# Nanobody design against ClpS

The target is the ATP-dependent Clp protease adapter protein ClpS from Shewanella sp.

Target sequence: MGKTGNIEHVEERVESELMPPSMYKVILNNDDYTPMDFVIEVLQIFFRKNEQEATDIMLTIHHQGKGICGIFPYGIAETKVIQVNQFARQNQHPLLCSLEKA

Starting nanobody, numbered sequentially along the chain: EVQLVESGGGLVQPGGSLRLSCAASGFTLKYNKMYWVRQAPGKGLEWVSEIDLLSGSTKYPQSVRGRFTISRDNAKNTLYLQMNSLRPEDTAVYYCAKNPGMGFRFGGNLEGLVRGQGTLVTVSS

Predicted complex (target, then binder):
């Protein structure tokens, strides 16, 4: 009674403010000019996909306009986006990697 | 660098056969939809076969169906066109071709495909 009927309830409200970090999808977006082989290479190098996994994601990008490469906490997801976009530009491809809250 | 090098063209009599080859470098055949297109003298480009990425499903226009067969050897990174029962109207420069990028829509725009320099097939008595 002096306590709320559930002190865990109150502490859960405080602890819910310390929730696990939000997760982000790292996305590759379709375009008309990036070779399919390059997309597969990106998925293998930066997202540790094997050949079959990379090919499946590349086909999803091709057919549906975008594909999820992985889901990470914000800092890691942002680093992946930066690395992939830099790699694409160094190889003169317009491939765009972006974030989307999961 | 992407390169497509066609070979196997020549002079053949009507009813004869030829097998065209296309050596590909700078990309992997099985990850790309591949085509054979041809250009007869004084005419525009005509699509004559395609083989889909990965699955290897094939398609042909009515003009060549049953006579032409597209195939690939992924280990040699080489595309083939087997042409049987050749007719004088099959006389053309034949090109091996691929999509330029993953989002490119064929849509009847044959000029947008990446193609080699071609190999001449002449069907004549």
């Amino acid at each position: 009674m002096g306590k709320t009927g559930n002190i865990e309830h109150v502490e859960e409200r405080v602890e819910s403010e310390l929730m696990p970090p939000s997760m982000y999808k790292v996305i590759l977006n379709n375009d008309d000019y990036t070779p399919m082989d390059f997309v597969i290479e990106v998925l293998q190098i930066f997202f540790r996909k094997n050949e079959q996994e990379a090919t499946d994601i590349m086909l999803t990008i091709h057919h549906q306009g975008k594909g999820i490469c992985g889901i990470f906490p914000y800092g890691i997801a942002e680093t992946k986006v930066i690395q992939v976009n830099q790699f694409a530009r160094q190889n003169q491809h317009p491939l765009l990697c972006s974030l989307e809250k999961a | 660098e992407v390169q497509l090098v066609e070979s196997g063209g020549g002079l053949v009599q009507p009813g004869g056969s030829l097998r065209l080859s296309c050596a590909a470098s700078g990309f992997t055949l099985k990850y790309n939809k591949m085509y054979w297109v041809r250009q007869a003298p004084g005419k525009g480009l005509e699509w004559v076969s395609e083989i889909d990425l990965l699955s290897g499903s094939t398609k042909y226009p009515q003009s060549v169906r049953g006579r032409f067969t597209i195939s690939r050897d992924n280990a040699k990174n080489t595309l083939y066109l087997q042409m049987n029962s050749l007719r004088p109207e099959d006389t053309a420069v034949y090109y091996c071709a691929k999509n330029p990028g993953m989002g490119f829509r064929f849509g009847g725009n044959l000029e947008g495909l990446v193609r080699g320099q071609g190999t001449l097939v002449t069907v004549s008595s």

All structures and effects on binding described here are computed predictions, not laboratory measurements.

## 1. L53E+L54R+G103E

Charged residues replace two CDR2 leucines and a CDR3 glycine in the nanobody. The starting design serves as the reference, and because it cannot be placed reliably on ClpS, its residues have no assignable contacts. The mutant is predicted to bind worse. Its placement is also uncertain, so contacts cannot explain the result.

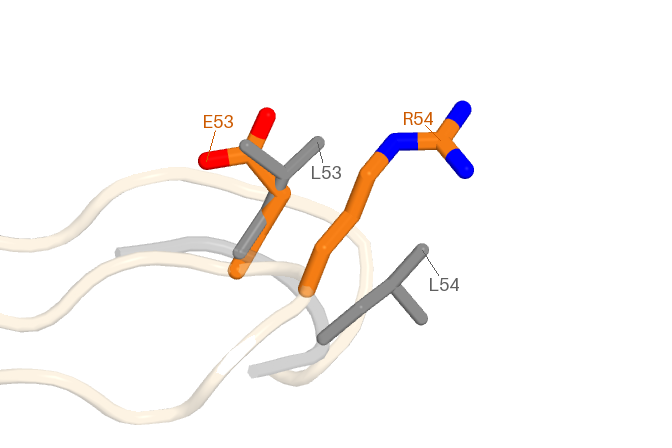
L53E and L54R, with the old binder laid onto the new pose, old side chains gray and new ones orange; target residues, blue elsewhere, are too distant to be drawn. Here and below, any dashes link polar atoms that lie close in one sampled model; a bond that most other predictions lack is treated as absent in the text.

## 2. G107P

Proline replaces CDR3 G107, which has no known partner. Predicted binding is essentially unchanged, and the reference stays. Proline restricts the backbone, but any stiffening here fails to yield a defined binding mode.

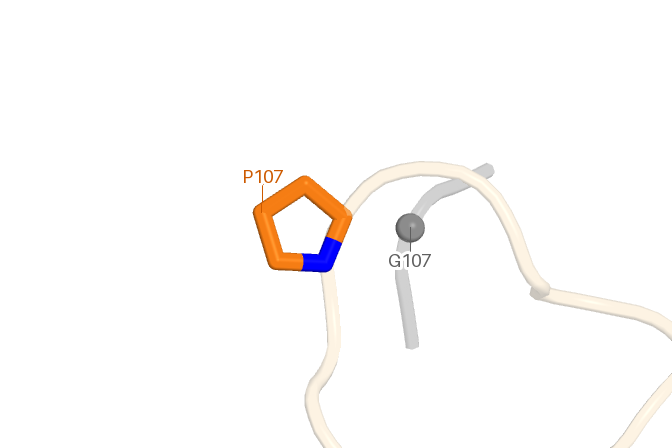
G107P, with no target residue near enough to be drawn.

## 3. G103V

CDR3 G103, whose contacts are undetermined, becomes valine. The change is predicted to be deleterious. The pose remains unsettled, though a branched side chain may hinder a loop shape that glycine allows.

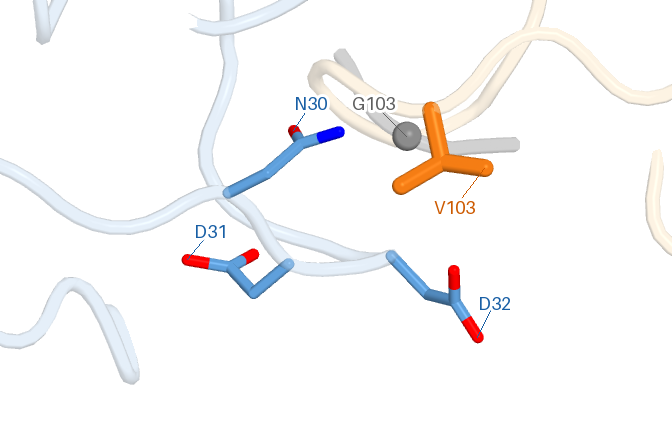
G103V with target N30, D31 and D32.

## 4. F27Y+N32G+G103S

CDR1 gains a hydroxyl at position 27 and loses an amide at 32, while CDR3 G103 becomes serine. None of the old residues has a known contact. This mutant is expected to be a weaker binder. With no dependable structure, the cause stays open.

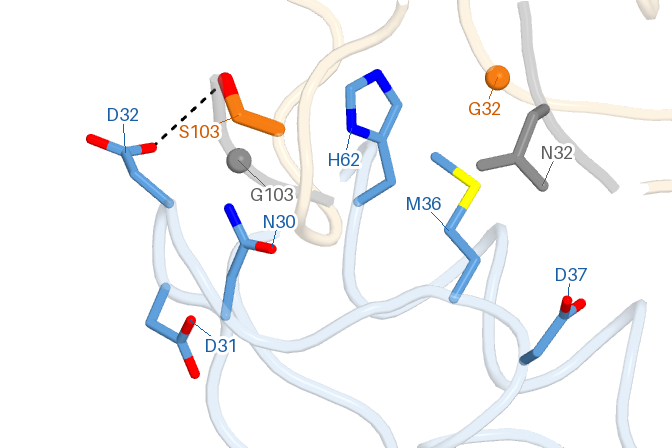
G103S and N32G with target N30, D31, D32, M36, D37 and H62.

## 5. G101E+M102Y+F104P

CDR3 receives an acid, a tyrosine and a proline at positions without established partners. Predicted binding is reduced. Charge, side-chain shape and backbone freedom all shift together, and the uncertain complex cannot separate their effects.

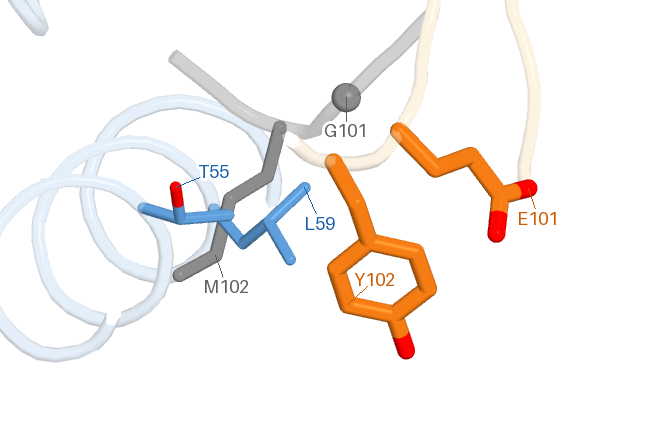
M102Y and G101E with target T55 and L59, the old binder overlaid on the new pose.

## 6. L53F+L54N+G103H

The CDR2 leucines become phenylalanine and asparagine, and CDR3 G103 becomes histidine, again with no prior contacts to go on. The combination is predicted to diminish binding. No trustworthy interface emerges to show why.

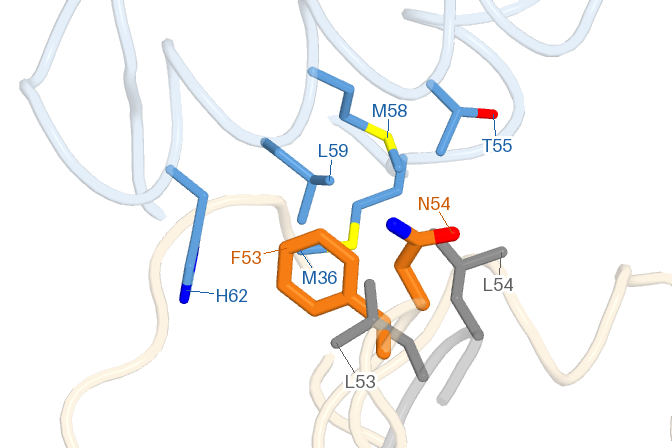
L53F and L54N with target M36, T55, M58, L59 and H62.

## 7. N32H+L53Y+M102Y

An aromatic ring enters each CDR, replacing residues whose partners are unknown. The mutant is predicted to bind worse. Its position on ClpS stays ambiguous, suggesting that added aromatic surface is not enough in itself.

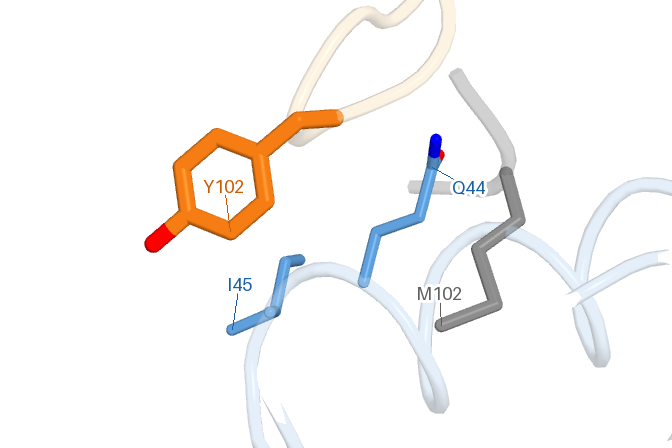
M102Y with target Q44 and I45, the old binder overlaid on the new pose.

## 8. L53P+S55D+G103S

Proline and aspartate enter CDR2, and serine enters CDR3, all at sites with undefined contacts. A weaker binder is expected. Proline could distort CDR2, but the change is not isolated and the pose is too doubtful to tell.

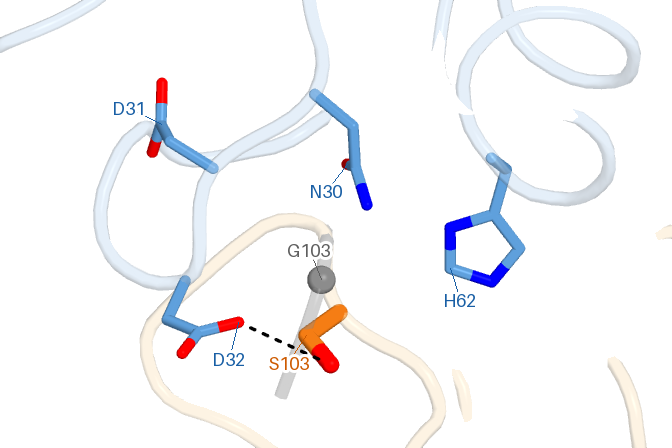
G103S with target N30, D31, D32 and H62.

## 9. Y31N+L53A+F104N

One large side chain in each CDR shrinks; what the originals touch is unresolved. The changes are predicted to be deleterious. Loss of hydrophobic surface is a plausible cause, with no firm contacts to support it.

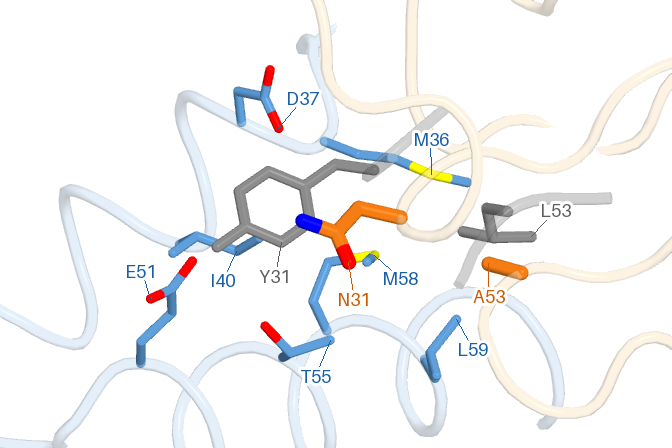
Y31N and L53A with target M36, D37, I40, E51, T55, M58 and L59.

## 10. F27R+Y31F+L54M

CDR1 gains a positive charge and loses a hydroxyl, and CDR2 L54 becomes the more flexible methionine. The old residues have no assigned partners. Predicted binding is reduced, for reasons the poorly defined complex does not reveal.

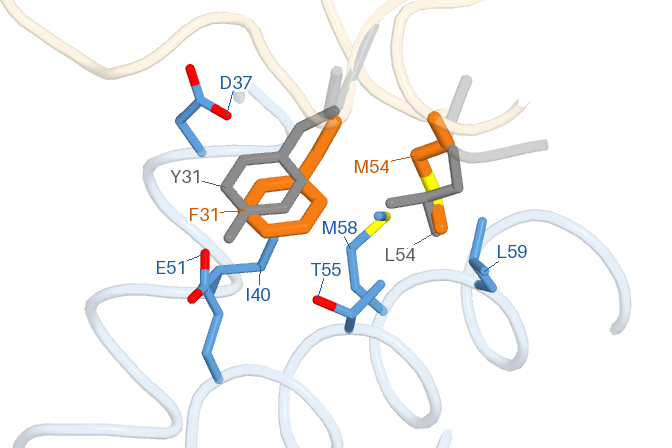
Y31F and L54M with target D37, I40, E51, T55, M58 and L59.

## 11. K30H+P100R+M102N

CDR1 K30 becomes histidine, and two nonpolar CDR3 residues become polar, with their earlier contacts unknown. This set is predicted to diminish binding. There is again no reliable interface to interpret.

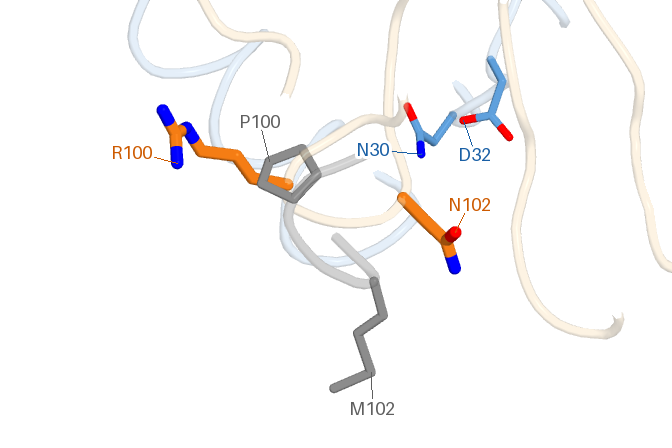
M102N and P100R with target N30 and D32, the old binder overlaid on the new pose.

## 12. K33Y

Tyrosine replaces CDR1 K33, which has no assignable contact in the starting design. The mutant is predicted to bind better and becomes the reference.

The nanobody now takes a well-defined pose, with its Y33 resting against target M36 and L59. Both are hydrophobic helix residues. An aromatic ring probably suits them because it can cover their nonpolar surface without the cost of burying a lysine's charge. In this pose, binder L53 and L54 also lie against target T55, and L54 reaches target E51.

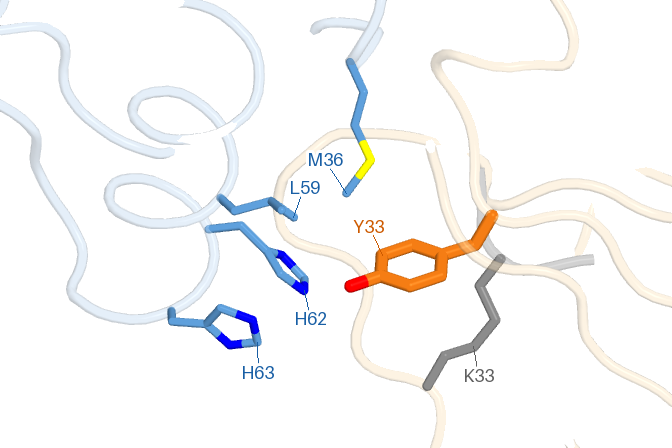
K33Y with target M36, L59, H62 and H63.

## 13. S55G+P100L+F106I

These changes are made on top of K33Y. CDR2 S55 and CDR3 F106 have no persistent target contact, and CDR3 P100 only grazes target Y33. Predicted binding is improved, and all three changes pass into the reference.

Binder L100 brushes target Y33, T34 and P35, while G55 and I106 still have no lasting partner. The clearer shifts occur elsewhere. Binder T28 gains a hydrogen bond to target D37, and binder Y33 now leans on target H62 and hydrogen-bonds to H63. Meanwhile, the CDR2 leucines lose their packing against target T55 and E51. The loops may be settling differently on the surface, but no single change can be credited.

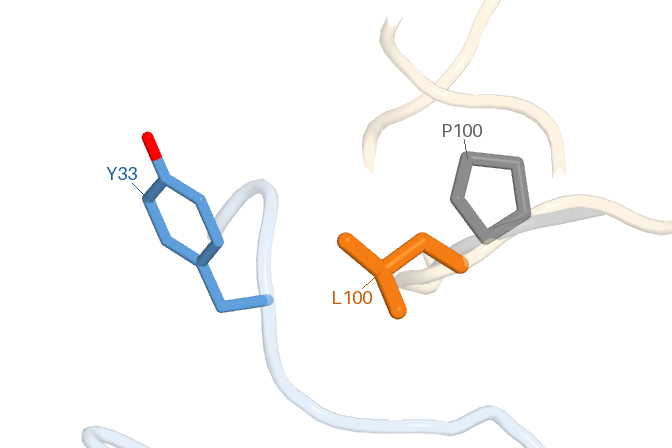
P100L with target Y33.

## 14. Y33F+D52E+R105K

In the reference, binder Y33 sits against target M36 and H62 and hydrogen-bonds to H63. CDR2 D52 has no stable contact. CDR3 R105 lies against target H62 and hydrogen-bonds to the backbone of H62 and H63. The mutant is expected to be a stronger binder and takes over as the reference.

Binder F33 gives up the hydrogen bond but contacts target M36, L59 and H62. The longer E52 reaches target L59, and K105 keeps the interactions with target H62 while losing the one with H63. Binder L53 now nestles against target M36, T55 and M58, whereas binder T28 and N32 lose side-chain hydrogen bonds to target D37. Better packing on the helices seems to outweigh the lost polar bonds, which often contribute little when water can replace them. The share of each change is unknown.

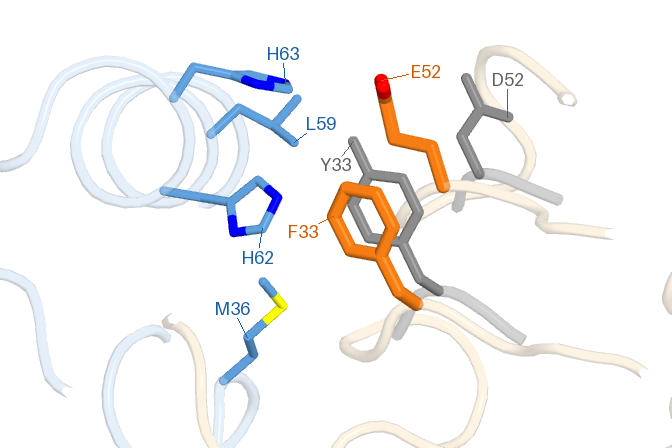
Y33F and D52E with target M36, L59, H62 and H63.

## 15. Y31R+G103Y+K105N

Binder Y31 lies across target D37, I40 and E51 and hydrogen-bonds to E51. The backbone of binder G103 hydrogen-bonds to target N30 and to the backbone of target D31, and binder K105 holds target H62. The mutant is predicted to bind far worse, so the reference stays.

The defined pose disappears. Arginine may fail to replace the ring's packing, tyrosine may crowd the close approach of CDR3, and asparagine may be too short to reach target H62. Any of these could contribute.

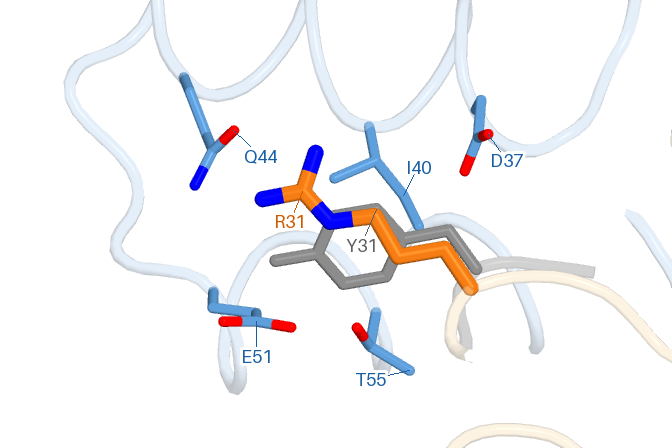
Y31R with target D37, I40, Q44, E51 and T55.

## 16. G103S

Serine replaces binder G103, whose backbone bonds to target N30 and D31. The change is predicted to be roughly neutral and is not carried forward.

S103 keeps the backbone pairing with target D31 and adds side-chain hydrogen bonds to the D31 backbone and to target D32, but the bond to target N30 is gone. A small polar residue apparently fits, with its new bonds perhaps only repaying the lost one and the cost of shedding water.

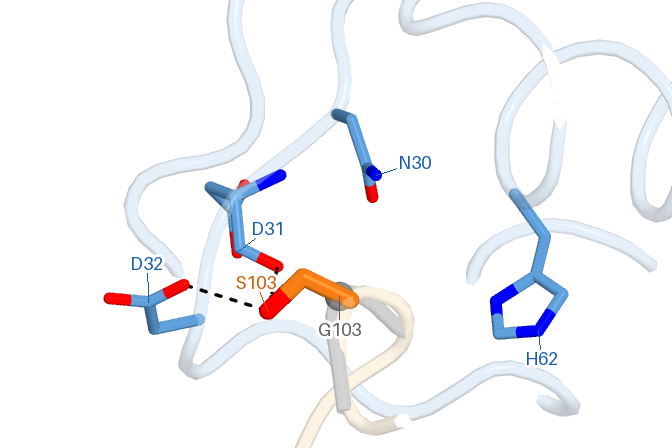
G103S with target N30, D31, D32 and H62.

## 17. F27H+N99W+G103Y

Binder F27 and N99 make only glancing contact with target D37 and M36, respectively, while binder G103 bonds to target N30 and D31. Predicted binding is sharply reduced, and the reference is kept.

The nanobody can no longer be placed reliably. G103Y is shared with mutant 15, making bulk at that position a suspect, although the large tryptophan or the histidine could also be responsible.

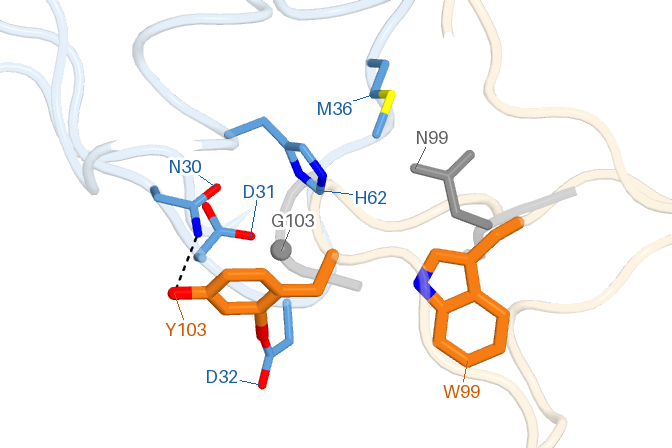
G103Y and N99W with target N30, D31, D32, M36 and H62.

## Final design and what ClpS favors

The best design is mutant 14, which is predicted to bind far better than the starting nanobody and differs from it by K33F+D52E+S55G+P100L+R105K+F106I.

Final sequence: EVQLVESGGGLVQPGGSLRLSCAASGFTLKYNFMYWVRQAPGKGLEWVSEIELLGGSTKYPQSVRGRFTISRDNAKNTLYLQMNSLRPEDTAVYYCAKNLGMGFKIGGNLEGLVRGQGTLVTVSS

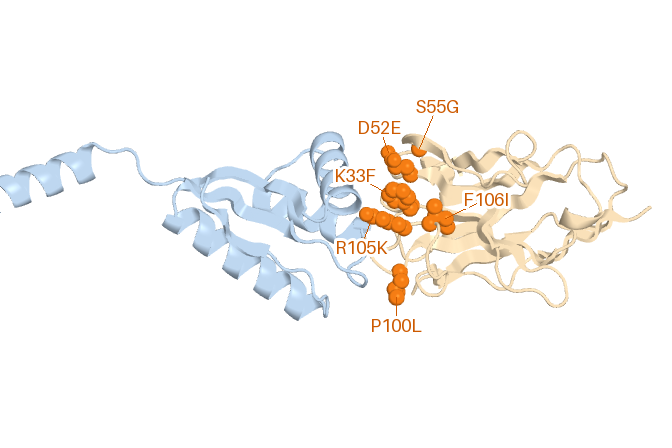
The final complex, with the target pale blue, the binder pale orange and side chains that differ from the start as orange spheres.

The predictions favor an aromatic residue at binder position 33, facing target M36 and L59. Tyrosine alone is enough to establish a pose, and phenylalanine serves in the best design. Nonpolar packing extends along the helices through binder L53 on target M36, T55 and M58, binder L54 on target E51 and T55, and binder E52 on target L59. In CDR1, Y31 supplies a ring and a hydrogen bond to target E51, K30 forms a salt bridge with the same glutamate, and the T28 backbone bonds to target D37.

In CDR3, the modelled interface centers on the flexible, hydrophobic M102. It contacts target N30, D31, T34, M36, V39 and M58, while its backbone bonds to target T34 and H62. Binder L100 rests on target Y33, and a long basic residue at binder position 105 reaches the backbone of target H62. Binder position 103 appears best kept small, as glycine or, in the final background, serine.

The predictions argue against lysine at binder position 33 and branched or bulky residues at 103. Every mutant replacing binder Y31, L53, L54 or M102 is also predicted to bind worse, although those changes always come with others.